# Nanobody variants against an actinomycete FMN-dependent dehydrogenase

The target was an FMN-dependent dehydrogenase from Actinomycetes, or possibly one domain of it: MPSYRTVLTVAALRPGRSPGDVEDAARAAVEATTTLEAFQVGIVAGEPHVTVRFTGVDDAEAREVHERVTVAVDAVAETPRRLLGKVVAGRTVPLATGPGAWRE

The starting binder was a 119-residue nanobody: EVQLVESGGGVVQPGGSLRLSCAASGFTFSDYIMYWYRQAAGIERELIASIDIDGSVFYVDSVKGRFTISRDNSENTMYLQMNSLRAEDTGLYYCATDIWDDDSVTQVWGQGTLVTVSS

Computed backbone of the complex, before any changes:
């Protein structure tokens, strides 16, 4: 099955929430319909971000999973940047997520 | 090497117009979301507009209706048409993109082009 990446910039945790809640929300959102391959935390240019690796049968399913992950994580933390990528020939390339890819 | 080069900045009076260009190289331009940021003196860079790979656009409220972002994938170039310019639009304008490297994403900027709105 194709492999996809949701990358979210994580700005501020909402009151009473923890970094573990971010992983829990992402995992639950993915595993509702497909397989979580990995959850990774990083810092890029001084900004924390998370990468959620998951499988999907096609790009349409991947967009649905991406939306579900972004909604679930946004309930835990502010996510100003939200990117979807697909692994094609060993490289990750961005996928369009529709009008207003930045919905802040 | 990924490169972004902005141009088209200058001095303009309030109410005037400018068109900025961002020439891109070193990556498959049509596969990437492109962004315009601006930076006024003493302030952090702020996102002002973006254009997705399908042509979908986003603008912050302060520029909506006055600025138009566009892209020409055949020329590897993004544009920002700025109309009805105001003094608060003065700043250094950067184009940017997010370069994927396996599971990580690195944001790349150009050197910036200066826009001065002054009477």
């Amino acid at each position: 099955m194709p492999s996809y990446r949701t990358v979210l910039t994580v700005a501020a945790l909402r009151p009473g929430r923890s970094p573990g809640d971010v992983e829990d929300a992402a995992r639950a959102a993915v595993e509702a319909t497909t397989t979580l391959e990995a959850f990774q935390v990083g810092i890029v240019a001084g900004e924390p971000h998370v990468t959620v690796r998951f499988t999907g049968v096609d790009d349409a399913e991947a967009r649905e999973v991406h939306e579900r992950v972004t909604v679930a994580v946004d309930a835990v933390a502010e996510t100003p940047r939200r990117l979807l990528g697909k692994v094609v020939a060993g490289r990750t390339v961005p996928l369009a997520t529709g009008p207003g890819a930045w919905r802040e | 090497e990924v490169q972004l080069v902005e141009s088209g900045g200058g001095v303009v009076q309030p109410g005037g117009s400018l068109r900025l260009s961002c020439a891109a190289s070193g990556f498959t331009f049509s596969d990437y979301i492109m962004y315009w940021y601006r930076q006024a003196a003493g302030i952090e860079r702020e996102l002002i507009a973006s254009i997705d790979i399908d042509g979908s656009v986003f603008y912050v409220d302060s520029v909506k209706g006055r600025f138009t972002i566009s892209r020409d994938n055949s020329e590897n170039t993004m544009y920002l048409q700025m109309n009805s310019l105001r003094a608060e639009d003065t700043g250094l304008y950067y184009c940017a993109t997010d370069i994927w490297d396996d599971d990580s994403v690195t944001q790349v900027w150009g050197q910036g082009t200066l826009v001065t709105v002054s009477s």

The site lay mostly across the target's β-strands. In the nanobody's CDR3, Trp100 and Val105 covered a patch around target Val7 and Leu83, while Asp98 paired with target Arg81, and Asp103 with target Arg5 and Arg53. CDR1 and CDR2 met target Pro94 and Ala96. Numbering is sequential along each chain, with no antibody scheme applied.

All structures and effects on binding are computed estimates, presumably reasonable but never measured.

## Trial 1: Tyr32Phe and Asp103Gly

For the Tyr32Phe/Asp103Gly variant, predicted binding deteriorated relative to the start. Binder Tyr32 had rested on target Pro94, and binder Asp103 had supplemented its salt bridges with a backbone hydrogen bond to target Thr51. The variant could not be placed reliably. Losing the carboxylate and loosening CDR3 seems costlier than losing a hydroxyl, but neither mutation was tested alone.

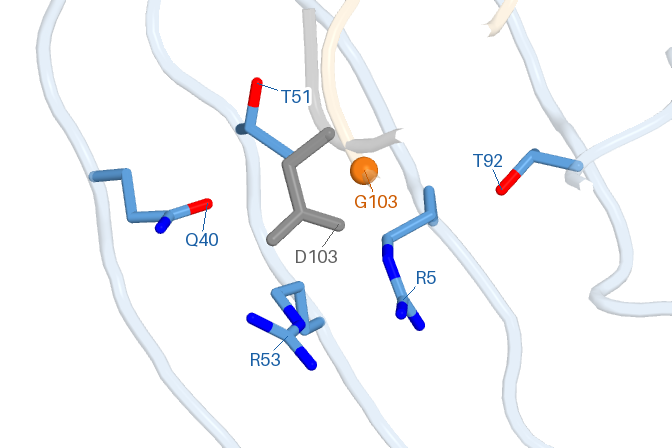
Asp103Gly, with the old side chain in gray, the new residue in orange, and target Arg5, Gln40, Thr51, Arg53 and Thr92 in blue. Only one of the repeated predictions is pictured each time, with dashes for its possible hydrogen bonds; the discussion ignores those that don't recur across predictions.

## Trial 2: Asp31Tyr and Thr106Ser

Variant Asp31Tyr/Thr106Ser was modelled as a weaker binder than the start. Binder Asp31 had only grazed target Val93 and Pro94, as binder Thr106 had target Val44. Such light contacts do not explain the loss, and there was no trustworthy new structure to inspect.

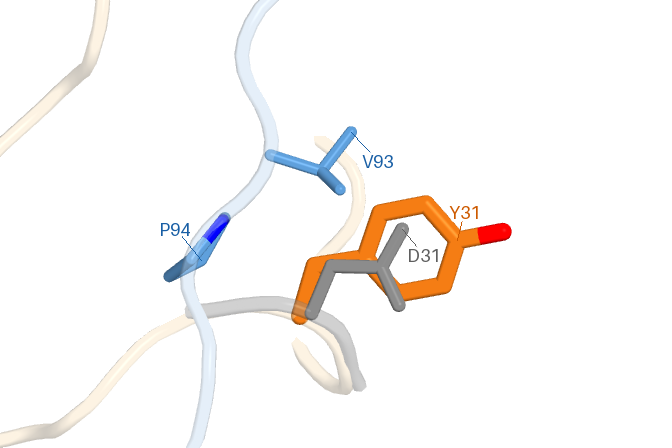
Asp31Tyr beside target Val93 and Pro94.

## Trial 3: Ser50Val and Asp52Thr

Ser50Val with Asp52Thr appeared favorable to predicted binding, and this variant became the running best. In CDR2, Ser50 had lacked a steady partner and Asp52 had lain against target Ala96. Both replacements packed against target Trp102. Their small, branched side chains plausibly offered the indole a better nonpolar surface, though the credit cannot be divided.

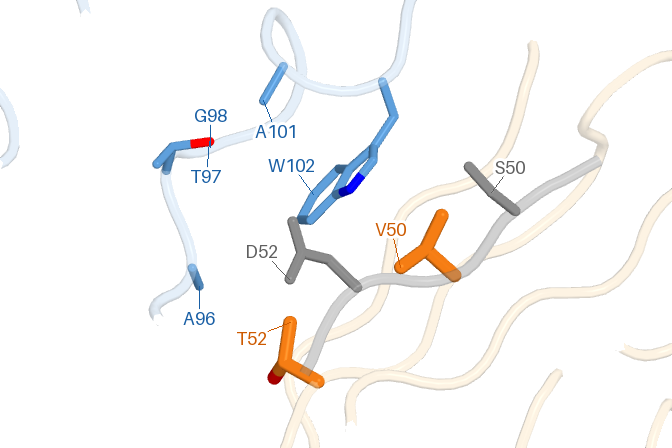
Ser50Val and Asp52Thr with target Ala96, Thr97, Gly98, Ala101 and Trp102.

## Trial 4: Ile53Thr and Asp102Glu

With Ile53Thr and Asp102Glu, computed binding improved, and both were carried forward. Binder residue 53 gave up its contact with target Pro94, while binder Glu102 kept the aspartate's backbone hydrogen bond to target Thr92. Binder Asp103 also lost a hydrogen bond to target Gln40. These contacts do not account for the gain.

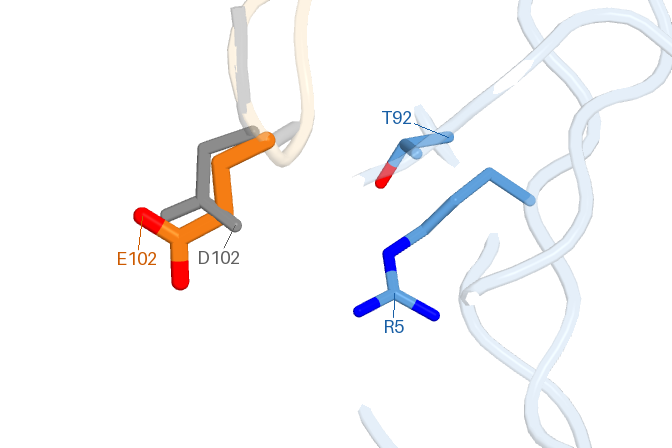
Asp102Glu near target Arg5 and Thr92.

## Trial 5: Gln107Leu

Variant Gln107Leu behaved in the prediction as a severely compromised binder. Binder Gln107 had merely brushed target Arg81, yet the leucine variant had no dependable binding orientation. A polar side chain may be needed beside that arginine, or to support CDR3, but the direct contact hardly explains so large an effect.

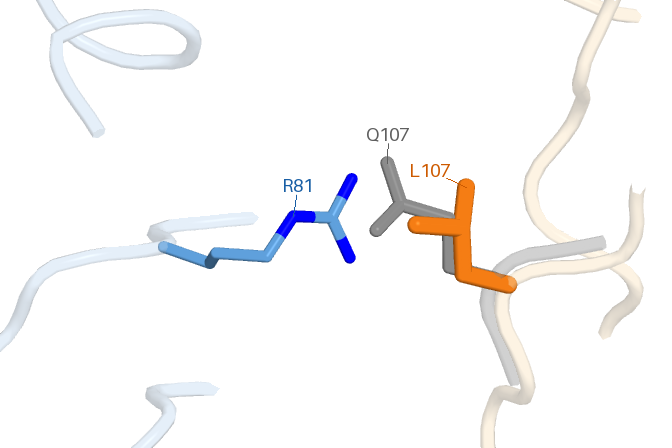
Gln107Leu next to target Arg81.

## Trial 6: Asp31Arg and Tyr32Trp

Placed in the running best, Asp31Arg and Tyr32Trp seemed unfavorable to modelled binding. By now binder Asp31 formed a salt bridge with target Arg91 and touched target Val93. Arginine instead put a positive charge against Arg91, while binder Trp32 retained the contact with target Pro94. Repulsion is the natural suspect, although the larger ring may have contributed.

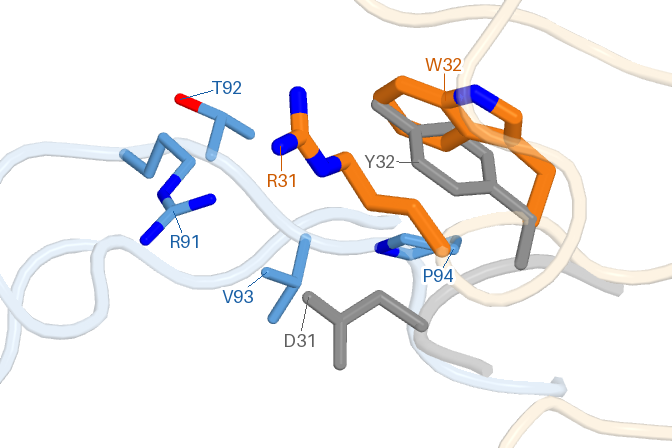
Asp31Arg and Tyr32Trp alongside target Arg91 through Pro94.

## Trial 7: Ile33Leu

For the Ile33Leu variant, expected binding deteriorated sharply. Both isomers at this CDR1 position touched target Pro94, Ala96 and Trp102, so the contacts alone give no reason. Presumably the shape or backbone preference of β-branched isoleucine mattered, beyond simple hydrophobicity.

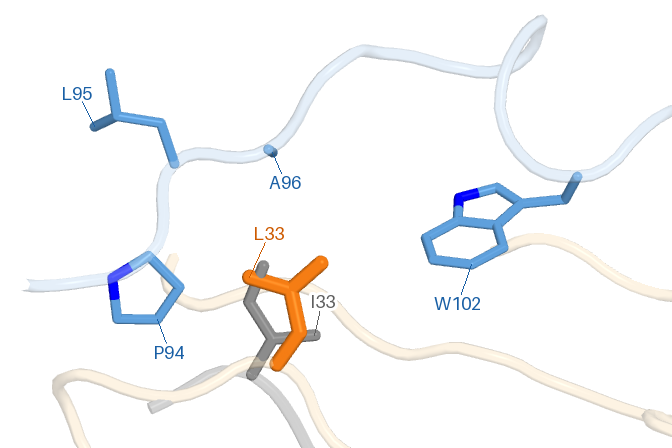
Ile33Leu facing target Pro94, Leu95, Ala96 and Trp102.

## Trial 8: Ile33Glu

Variant Ile33Glu was predicted to be a far poorer binder. Glutamate kept target Ala96 but lost Pro94 and Trp102, and the salt bridge from binder Asp31 to target Arg91 disappeared. A carboxylate probably suited this nonpolar patch badly. Taken with leucine, it suggests a need for both the chemistry and the shape of isoleucine.

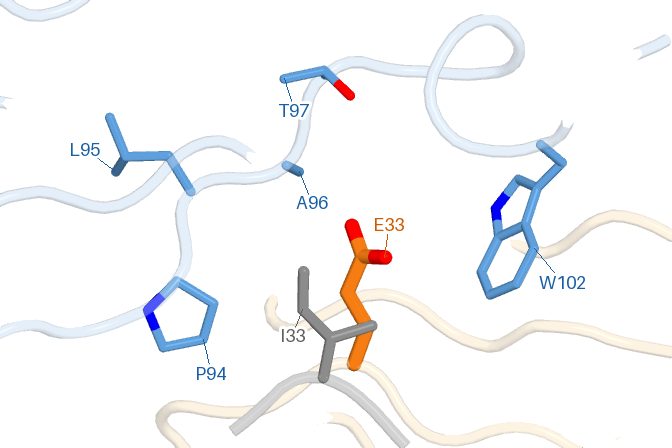
Ile33Glu with target Pro94 through Thr97 and Trp102.

## Trial 9: Val50Ser and Glu102Asp

The reversions Val50Ser and Glu102Asp appeared detrimental to computed binding. Serine lost the packing against target Trp102, whereas aspartate preserved the backbone bond to target Thr92. Binder Asp103 regained its hydrogen bond to target Gln40 and packed against target Thr51, evidently without compensating. The result fits a useful role for binder Val50, without isolating it.

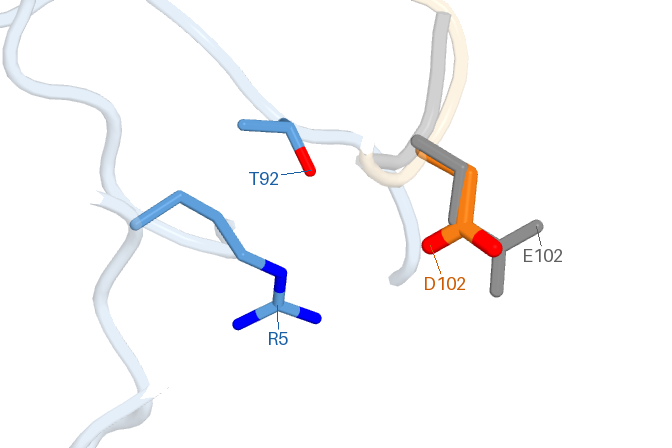
Glu102Asp near target Arg5 and Thr92.

## Trial 10: Asp31Gln and Tyr35Trp

With Asp31Gln and Tyr35Trp, predicted binding fell steeply, and no convincing complex emerged. Glutamine removed the charge that had paired with target Arg91, and tryptophan enlarged a CDR1 side chain already lying against target Trp102. Lost attraction, crowding or both could have been responsible.

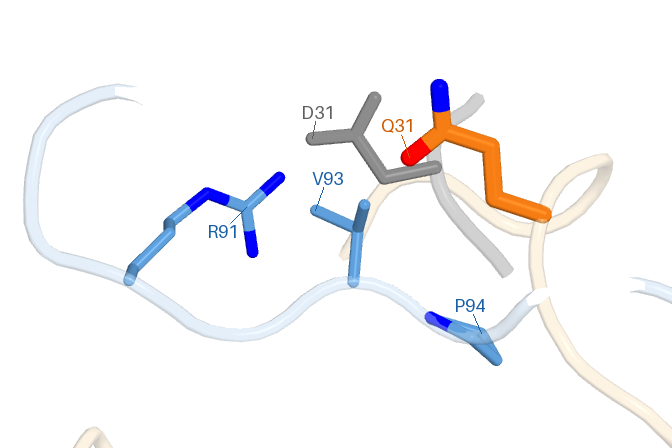
Asp31Gln beside target Arg91, Val93 and Pro94.

## Trial 11: Ile33Leu and Glu102Arg

Variant Ile33Leu/Glu102Arg behaved as a compromised binder in the prediction. Leucine touched target Pro94 and Trp102 but not Ala96, and arginine maintained the backbone bond to target Thr92. The decline was milder than with Ile33Leu alone, suggesting that binder position 102, which bonded through the backbone, could tolerate a charge reversal.

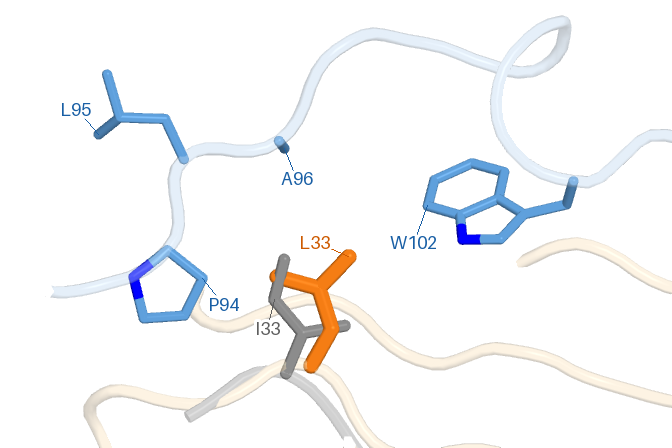
Ile33Leu among target Pro94, Leu95, Ala96 and Trp102.

## Trial 12: Phe58Trp and Trp100Arg

Phe58Trp with Trp100Arg seemed highly unfavorable to modelled binding and left the binder's placement uncertain. Binder Trp100 had spanned target Arg5, Val7, Leu83, Leu84, Gly85, Thr92 and Pro94. Arginine would probably cover that surface poorly and bring like charge near Arg5. Enlarging binder Phe58, which had leaned on target Trp102, may have added to the damage.

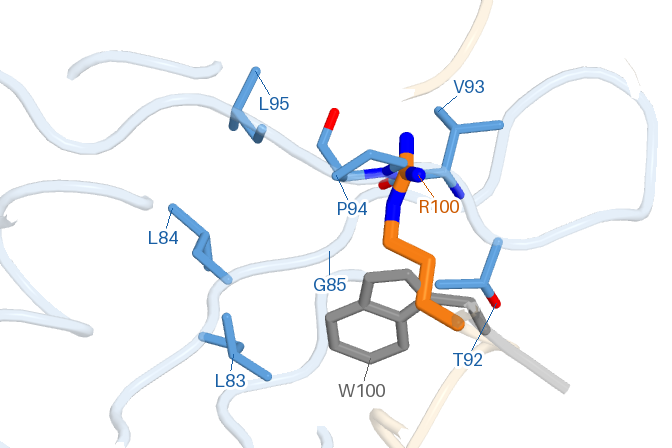
Trp100Arg, with the variant laid onto the earlier design's pose, beside target Leu83 through Gly85 and Thr92 through Leu95.

## Trial 13: Thr53Asn

For the Thr53Asn variant, predicted binding improved, making it the running best. Threonine at this CDR2 position had made no lasting contact, whereas asparagine hydrogen-bonded to the backbone of target Pro94. Proline has no backbone NH, so the longer side chain presumably reached its carbonyl as a donor. Here the gain belonged to a single mutation.

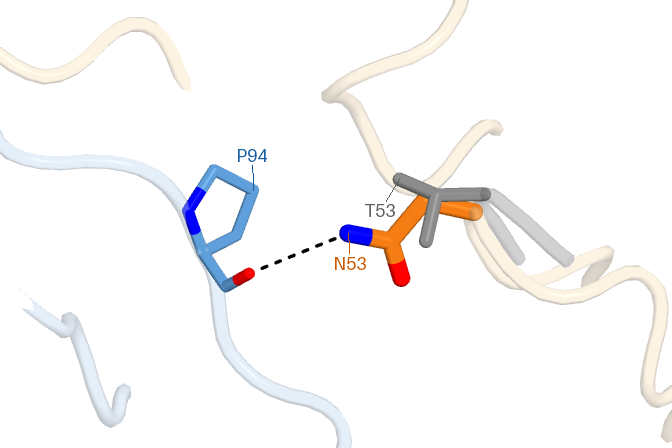
Thr53Asn next to target Pro94.

## Trial 14: Ser104Phe

Variant Ser104Phe was computed to bind about as well as the running best and was not kept. The ring packed against target Val44, which serine had only skimmed, and binder Asp103 gained packing against target Thr51. Extra contact in this part of CDR3 apparently bought little.

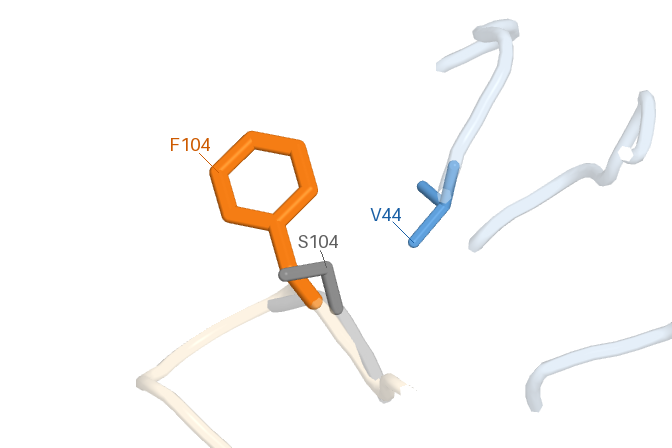
Ser104Phe beside target Val44.

## Trial 15: Val50Ser and Gln107Leu

Together, Val50Ser and Gln107Leu looked very damaging to predicted binding. No reliable structure resulted, but the mutations removed a valine that had met target Trp102 and a glutamine near target Arg81. Gln107Leu alone had caused a large loss in trial 5 and may explain much of this one.

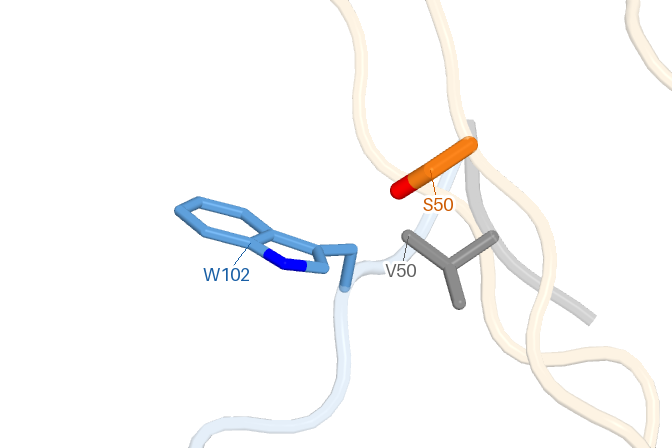
Val50Ser facing target Trp102.

## Trial 16: Tyr32Asn and Thr52Ile

With Tyr32Asn and Thr52Ile, modelled binding deteriorated greatly. Asparagine scarcely reached target Pro94, where the tyrosine ring had rested, while isoleucine retained threonine's contacts with target Ala96 and Trp102. Elsewhere, binder Ile33 traded target Ala96 for Trp102, framework Leu47 lost that tryptophan, and binder Glu102 gained a backbone bond to target Arg5. The missing ring or the added bulk may have shifted the interface.

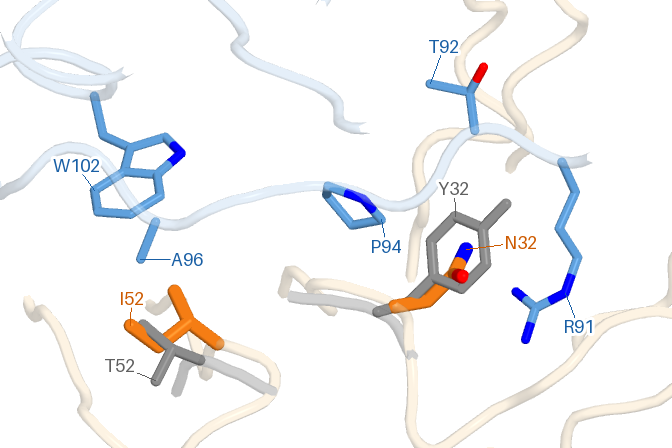
Tyr32Asn and Thr52Ile with target Arg91, Thr92, Pro94, Ala96 and Trp102.

## Trial 17: Val50Trp

Variant Val50Trp was predicted to be a weaker binder. The indole kept contact with target Trp102 and reached target Pro99, but binder Thr52 came off that tryptophan and binder Asn53 lost its bond to target Pro94. The large ring probably gained its reach by displacing its neighbors.

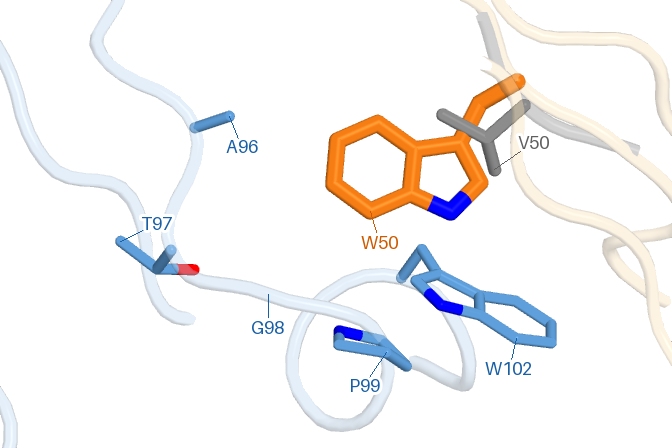
Val50Trp alongside target Ala96 through Pro99 and Trp102.

## The best design and what the target wants

The highest-ranked design came from trial 13: EVQLVESGGGVVQPGGSLRLSCAASGFTFSDYIMYWYRQAAGIERELIAVITNDGSVFYVDSVKGRFTISRDNSENTMYLQMNSLRAEDTGLYYCATDIWDEDSVTQVWGQGTLVTVSS

It differed from the start by Ser50Val, Asp52Thr, Ile53Asn and Asp102Glu. It was predicted to bind far better, with moderate confidence in the modelled interface.

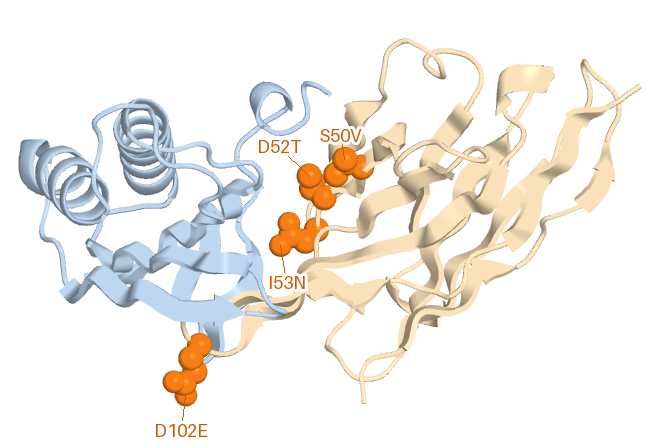
The final complex, with the target in pale blue, the binder in pale orange and side chains that differ from the start as orange spheres.

In CDR3, the predictions favored a hydrophobic center with acidic flanks: Trp100 and Val105 over target Val7 and Leu83, Asp98 opposite target Arg81, and Asp103 opposite target Arg5. Binder Gln107 mattered more than its light contact suggested, whereas binder positions 102 and 104 seemed more permissive.

In CDR1, they favored an acid at 31 for target Arg91, tyrosine at 32 against target Pro94, and specifically isoleucine at 33. In CDR2, they favored asparagine at 53 for the Pro94 backbone, plus compact Val50 and Thr52, which joined binder Tyr35, Leu47 and Phe58 around target Trp102.

The predictions argued against leucine at binder positions 33 or 107, glutamate at 33 and tryptophan at 50. Less certainly, because those mutations came in pairs, they also discouraged positive charge facing target Arg91, larger rings at binder positions 35 and 58, and giving up binder Tyr32, Trp100 or Asp103.